# Minibinder variants against a PIN domain-containing protein

Target sequence: MAAYFFDSYAFFEIIGGNKNYLPFSKNVGIITTKLNLLELHHGLFKIYGKEIADKYYDQYVLFAIEIDDDIFKKASALKAVLKKKKLSYVDCIGYIAALSRGVKFLTGDKQFQGLENVEFVK

Starting binder, 68 residues: NNMTEQEQKEFGAEQARKQYKPLQPELEQDRKEVEESGKGSEEELEDIGEQLAQLAMLLELTEQDLKQ

The site on this PIN domain-containing protein is mostly helical. Nonpolar target residues, including A77, L78, A80 and V81, lie among the charged D70, K73, K74 and K83, with loops at G102 and E116 nearby. Helix 2 of the binder runs along the target from D70 to K83, while helix 1 and the N-terminal loop meet the target around Y95, R101, G102 and E116.

Nothing here is measured in a lab: the structures are computed, and each effect is called from the predicted interface. Each variant is made from, and compared with, the best design so far, called the parent. All edits are in the binder.

1. K18R changes a helix 1 lysine that only grazes target E116. The edit is predicted to weaken binding. The variant cannot be placed reliably on the target, so contacts do not explain why an edit that keeps the charge costs anything.

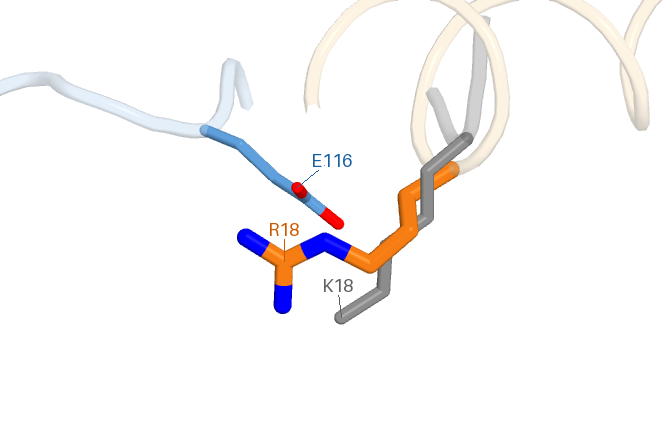
K18R near target E116, with the old side chain gray, the new one orange and target residues blue. Throughout, dashed lines are the polar contacts of just the one model drawn; the text follows the consensus of the predictions, so the two can differ.

2. Q19N shortens a helix 1 glutamine that lies against target L115 and E116 and hydrogen-bonds to the E116 backbone. The computed call is unfavorable. No dependable pose emerges, but asparagine, one carbon shorter, may fail to reach that backbone.

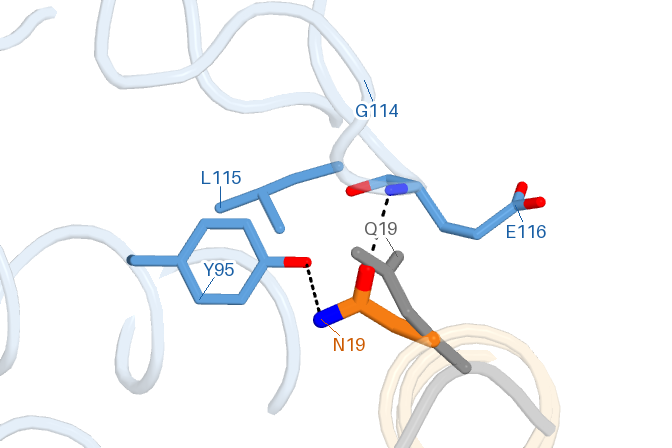
Q19N with target Y95, L115 and E116.

3. L61K replaces a helix 2 leucine resting on target K73 and K74. By prediction, it probably impairs binding. The new contacts are uncertain. Leucine can cover the nonpolar stems of these lysines, whereas another positive charge plausibly repels them.

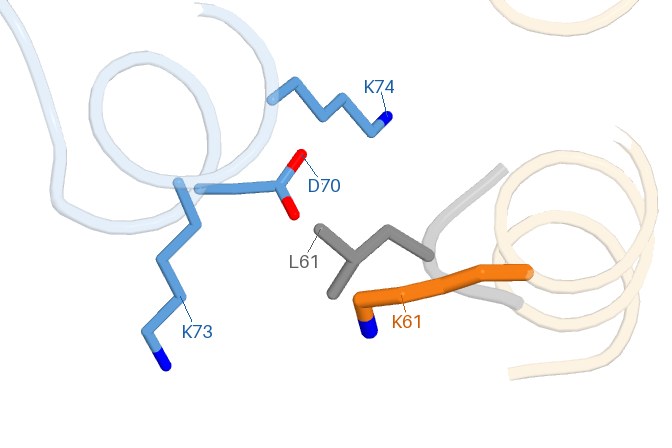
L61K with target D70, K73 and K74.

4. D65W removes a helix 2 aspartate that forms a salt bridge with target K74 but sits near the like-charged D70. Relative to the parent, it weakens the modelled association. The binder's placement is unclear, though losing the bridge and adding bulk may outweigh any relief from repulsion.

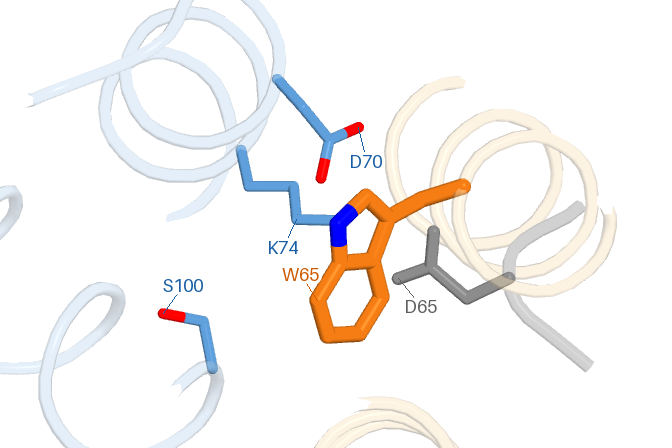
D65W laid onto the parent's pose, with target D70, K74 and S100.

5. E50R reverses the charge of a helix 2 glutamate in marginal contact with target A80. After the edit, the binder is expected to bind more loosely. The complex is poorly defined, but arginine may be unwelcome beside this lysine-rich target helix.

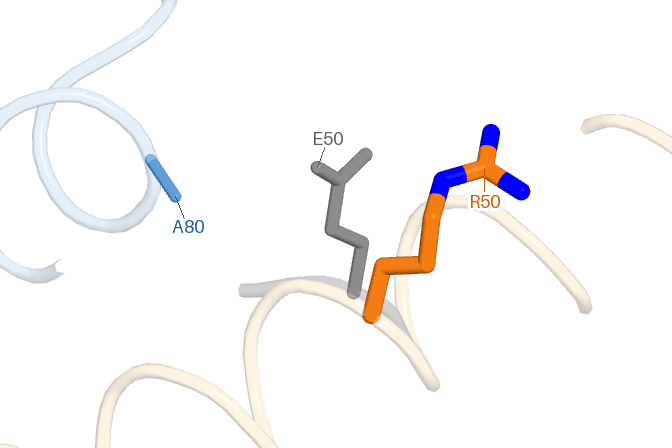
E50R beside target A80.

6. Q54K and L58V come together on helix 2, where Q54 meets target A77 and A80, and L58 meets target K74. Modelling suggests that the pair hinders recognition of the target. There is no trustworthy pose, and either the added charge or valine's shorter reach could be responsible.

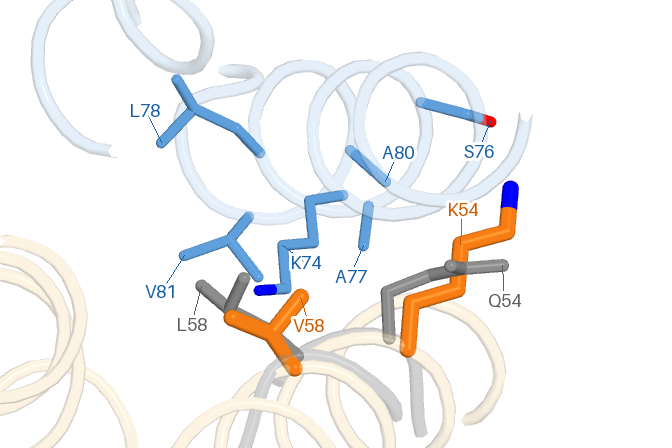
Q54K and L58V with target K74, A77, L78 and A80.

7. Q51S and L61Q alter two helix 2 residues, one hydrogen-bonded to the backbone of target V81 and the other covering target K73 and K74. Together they are predicted to weaken binding. The geometry is unresolved, and the cost could lie in a lost hydrogen bond, reduced nonpolar contact or both.

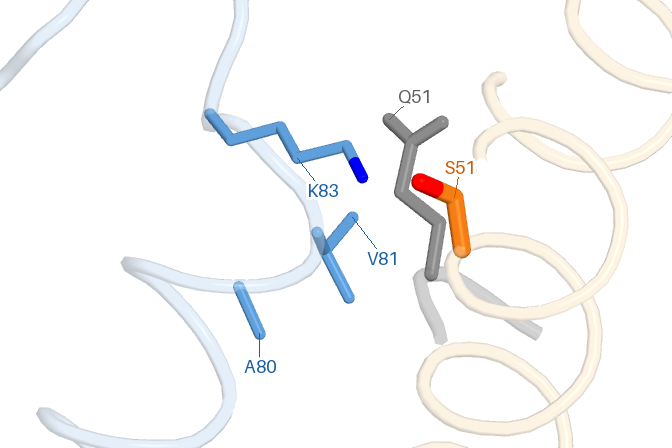
Q51S with target A80, V81 and K83.

8. Q8S trims a helix 1 glutamine that leans on target R101. The computed call is neutral. Serine still touches R101, suggesting that this contact does not need a long side chain. The starting design remains the parent.

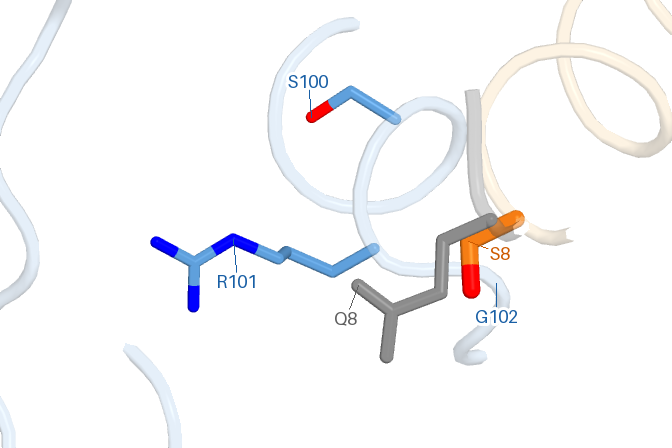
Q8S with target S100, R101 and G102.

9. T62F puts an aromatic ring on helix 2, where threonine scarcely reaches target K74. It probably improves binding, by a large predicted margin. F62 sits against target K74 and I96, and likely covers nonpolar surface that threonine leaves open. Helix 1 also adjusts: F11 gains target N117, Q15 gains target L99 and Q19 hydrogen-bonds to target Y95, while binder Y20 loses some packing. This variant becomes the parent.

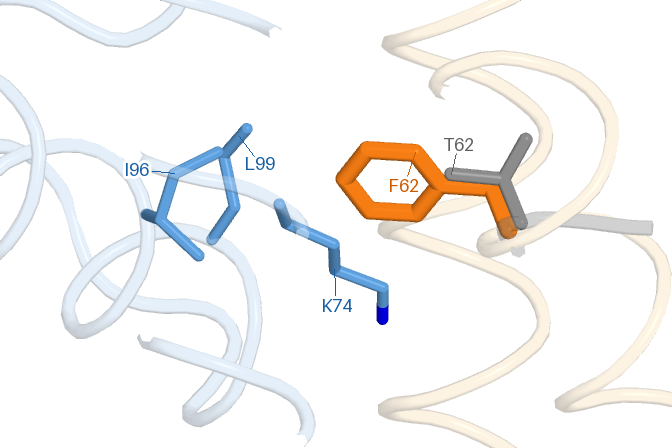
T62F with target K74, I96 and L99.

10. F11H changes a helix 1 ring that spans target L99, G102 and N117. Relative to the parent, the predicted association is weaker. Histidine keeps only G102, and binder Y20 replaces Q19 as the hydrogen-bond partner of target Y95. The smaller, more polar ring seems to cover this patch less well.

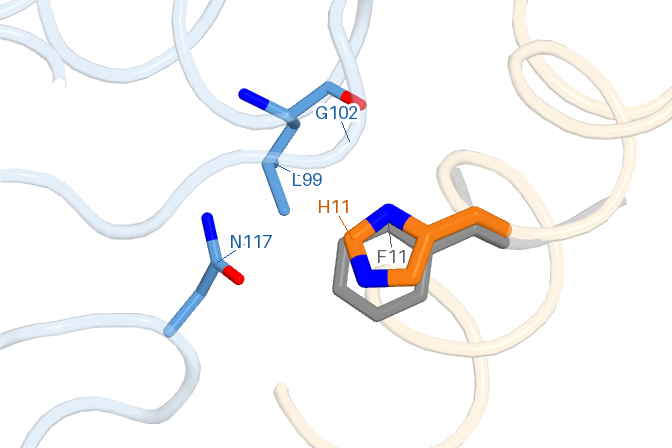
F11H with target L99, G102 and N117.

11. M3H replaces a methionine in the N-terminal loop that rests on target G102. After the edit, the binder is expected to bind far more loosely. Histidine still meets G102, so the contacts do not explain the loss.

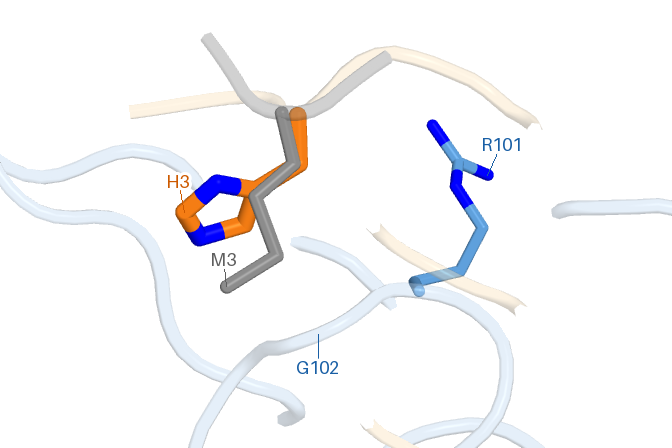
M3H with target R101 and G102.

12. Q15L makes a helix 1 residue that touches target L99 nonpolar. Modelling suggests that it hinders recognition. Leucine keeps L99 and adds target E116, and binder Q8 gains contacts, but binder F62 loses target I96. A branched hydrocarbon may suit the acidic E116 poorly or disturb the seating of F62.

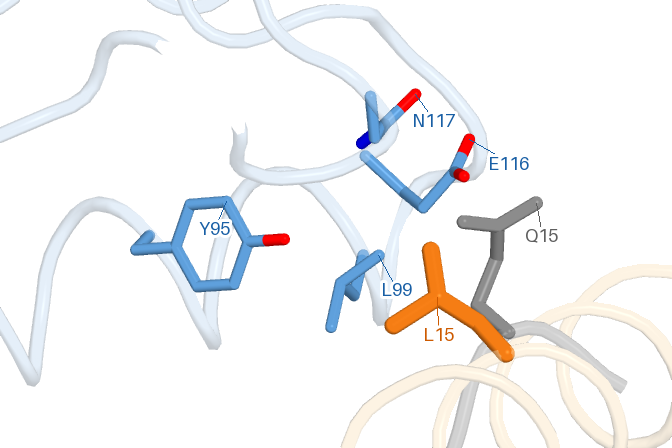
Q15L with target Y95, L99, E116 and N117.

13. Q19M and Q54S edit both helices. Q19 hydrogen-bonds to target Y95 and the E116 backbone, while Q54 lies over target A77 and A80. The pair is predicted to improve binding. M19 now reaches target L78, S54 keeps A80 and binder F62 adds target L99, although binder K18 loses a salt bridge to E116. New nonpolar packing or less crowding at position 54 may outweigh the lost polar bonds, but neither edit is isolated. Both are carried forward.

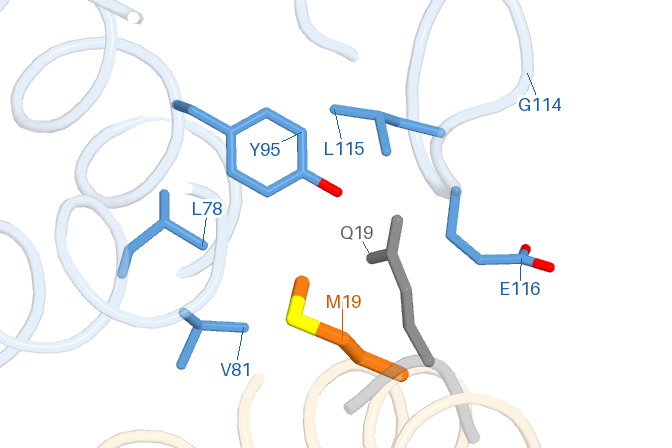
Q19M with target L78, Y95 and E116.

14. D47W replaces a helix 2 aspartate that is salt-bridged to target K83. The computed call is unfavorable. Tryptophan lies against K83, and binder N1 loses its contacts with target G102 and V103. Packing on this lysine appears to be a poor substitute for pairing with its charge.

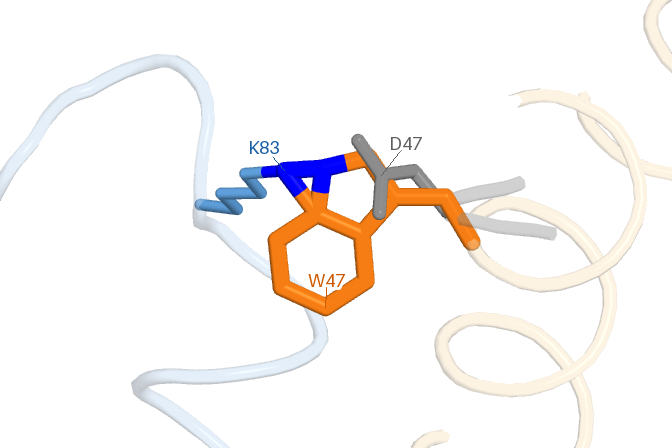
D47W beside target K83.

15. M19L and Q51A change the methionine on target L78 and the glutamine bonded to the backbone of target V81. In the model, the pair probably impairs binding. L19 only brushes L78, and A51 makes faint contact with target A80 and V81, though binder D47 gains packing on target K83. Both new side chains seem too short, but their effects cannot be separated.

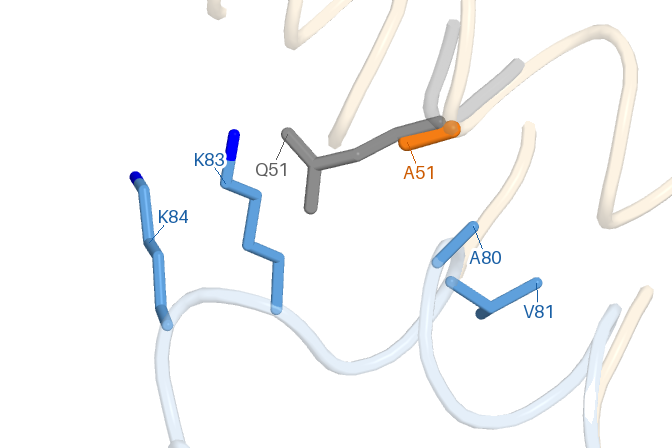
Q51A with target A80, V81 and K83.

16. Q15Y places a large ring where the helix 1 glutamine meets target L99. Relative to the parent, it greatly weakens the modelled association. Tyrosine touches target L99, E116 and N117, but binder M19 shifts from target L78 to E116, binder F62 loses L99, and binder N1 loses a hydrogen bond. As with Q15L, extra contact here seems to come at the expense of packing elsewhere.

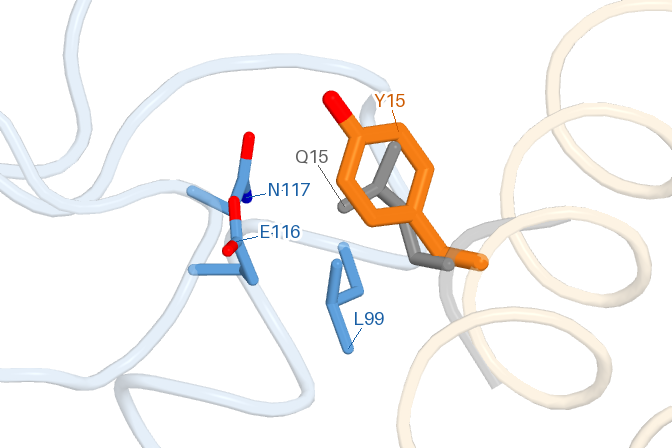
Q15Y with target L99, E116 and N117.

17. S54A removes the hydroxyl from a helix 2 serine touching target A80. After the edit, the binder is expected to bind more tightly. Alanine contacts both A77 and A80 on the target. Its methyl group likely suits this shallow nonpolar patch, and its preference for helices may help. The edit joins the parent.

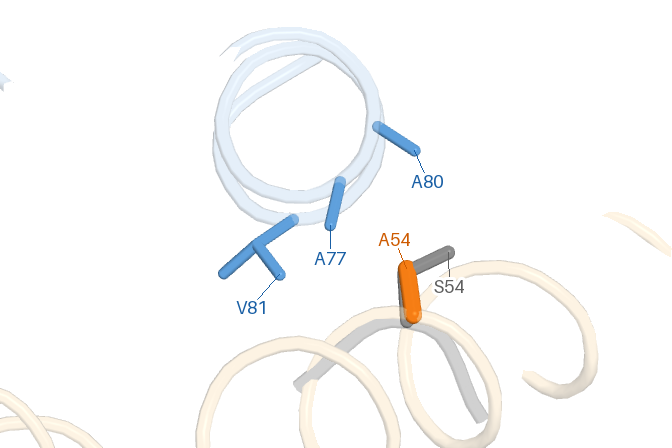
S54A with target A77, A80 and V81.

18. M57Y replaces a helix 2 methionine that just skims target A77. Modelling suggests that it enhances recognition. Tyrosine makes only light contact with target K73 and A77, which leaves the gain unexplained. This edit is also kept.

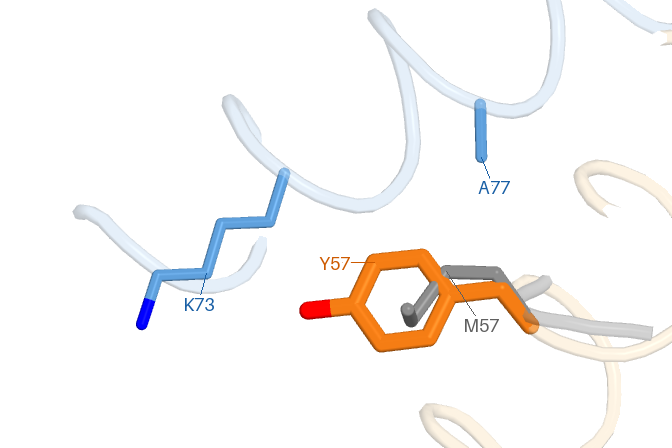
M57Y with target K73 and A77.

19. L58F enlarges a helix 2 leucine nestled among target K74, A77 and L78. It is predicted to weaken binding greatly. Phenylalanine keeps those contacts and adds target I96, and binder K18 gains a salt bridge to target E116. However, binder F62 loses I96 and binder M19 moves from L78 to target L115, suggesting that the ring crowds its neighbors off their positions.

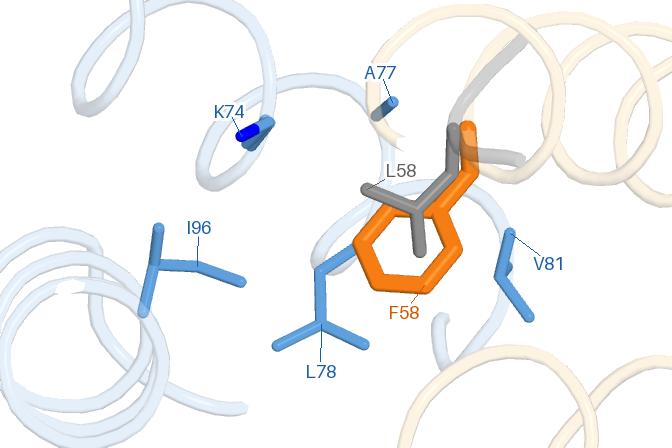
L58F with target K74, A77, L78 and I96.

The best design overall is variant 18, which carries Q19M, Q54A, M57Y and T62F and is predicted to bind far better than the start.

Final binder: NNMTEQEQKEFGAEQARKMYKPLQPELEQDRKEVEESGKGSEEELEDIGEQLAALAYLLELFEQDLKQ

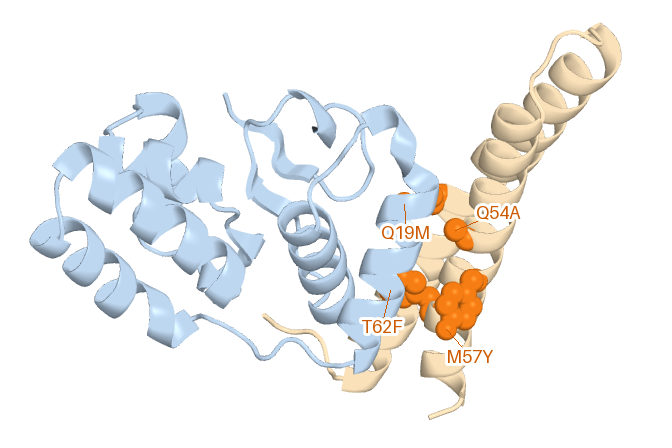
The final complex, with the target pale blue, the binder pale orange and side chains that differ from the start as orange spheres.

Against this target, the predictions favor a closely fitted nonpolar core. Binder F62 covers target K74, I96 and L99, and brings the largest gain. Beside it, the binder does best with leucine at 58 and 61 and a small alanine at 54, while its L55 rests on target V81. Tyrosine is favored at 57 despite little contact. Methionine at 19 reaches target L78, though its support comes only from paired edits. Toward the target's G102 loop, binder F11 and M3 are both preferred over histidine.

Around that core, the favored design answers the target's lysines with acids: binder D47 and E50 pair with target K83, and binder D65 with target K74. It keeps glutamine at 51 for the target V81 backbone and at 15 against target L99, while position 8 tolerates serine. The predictions argue against new positive charge facing the lysine-rich helix, tryptophan in place of the salt-bridging aspartates, and leucine or tyrosine at 15 or phenylalanine at 58, each of which gains contacts of its own while F62 loses one.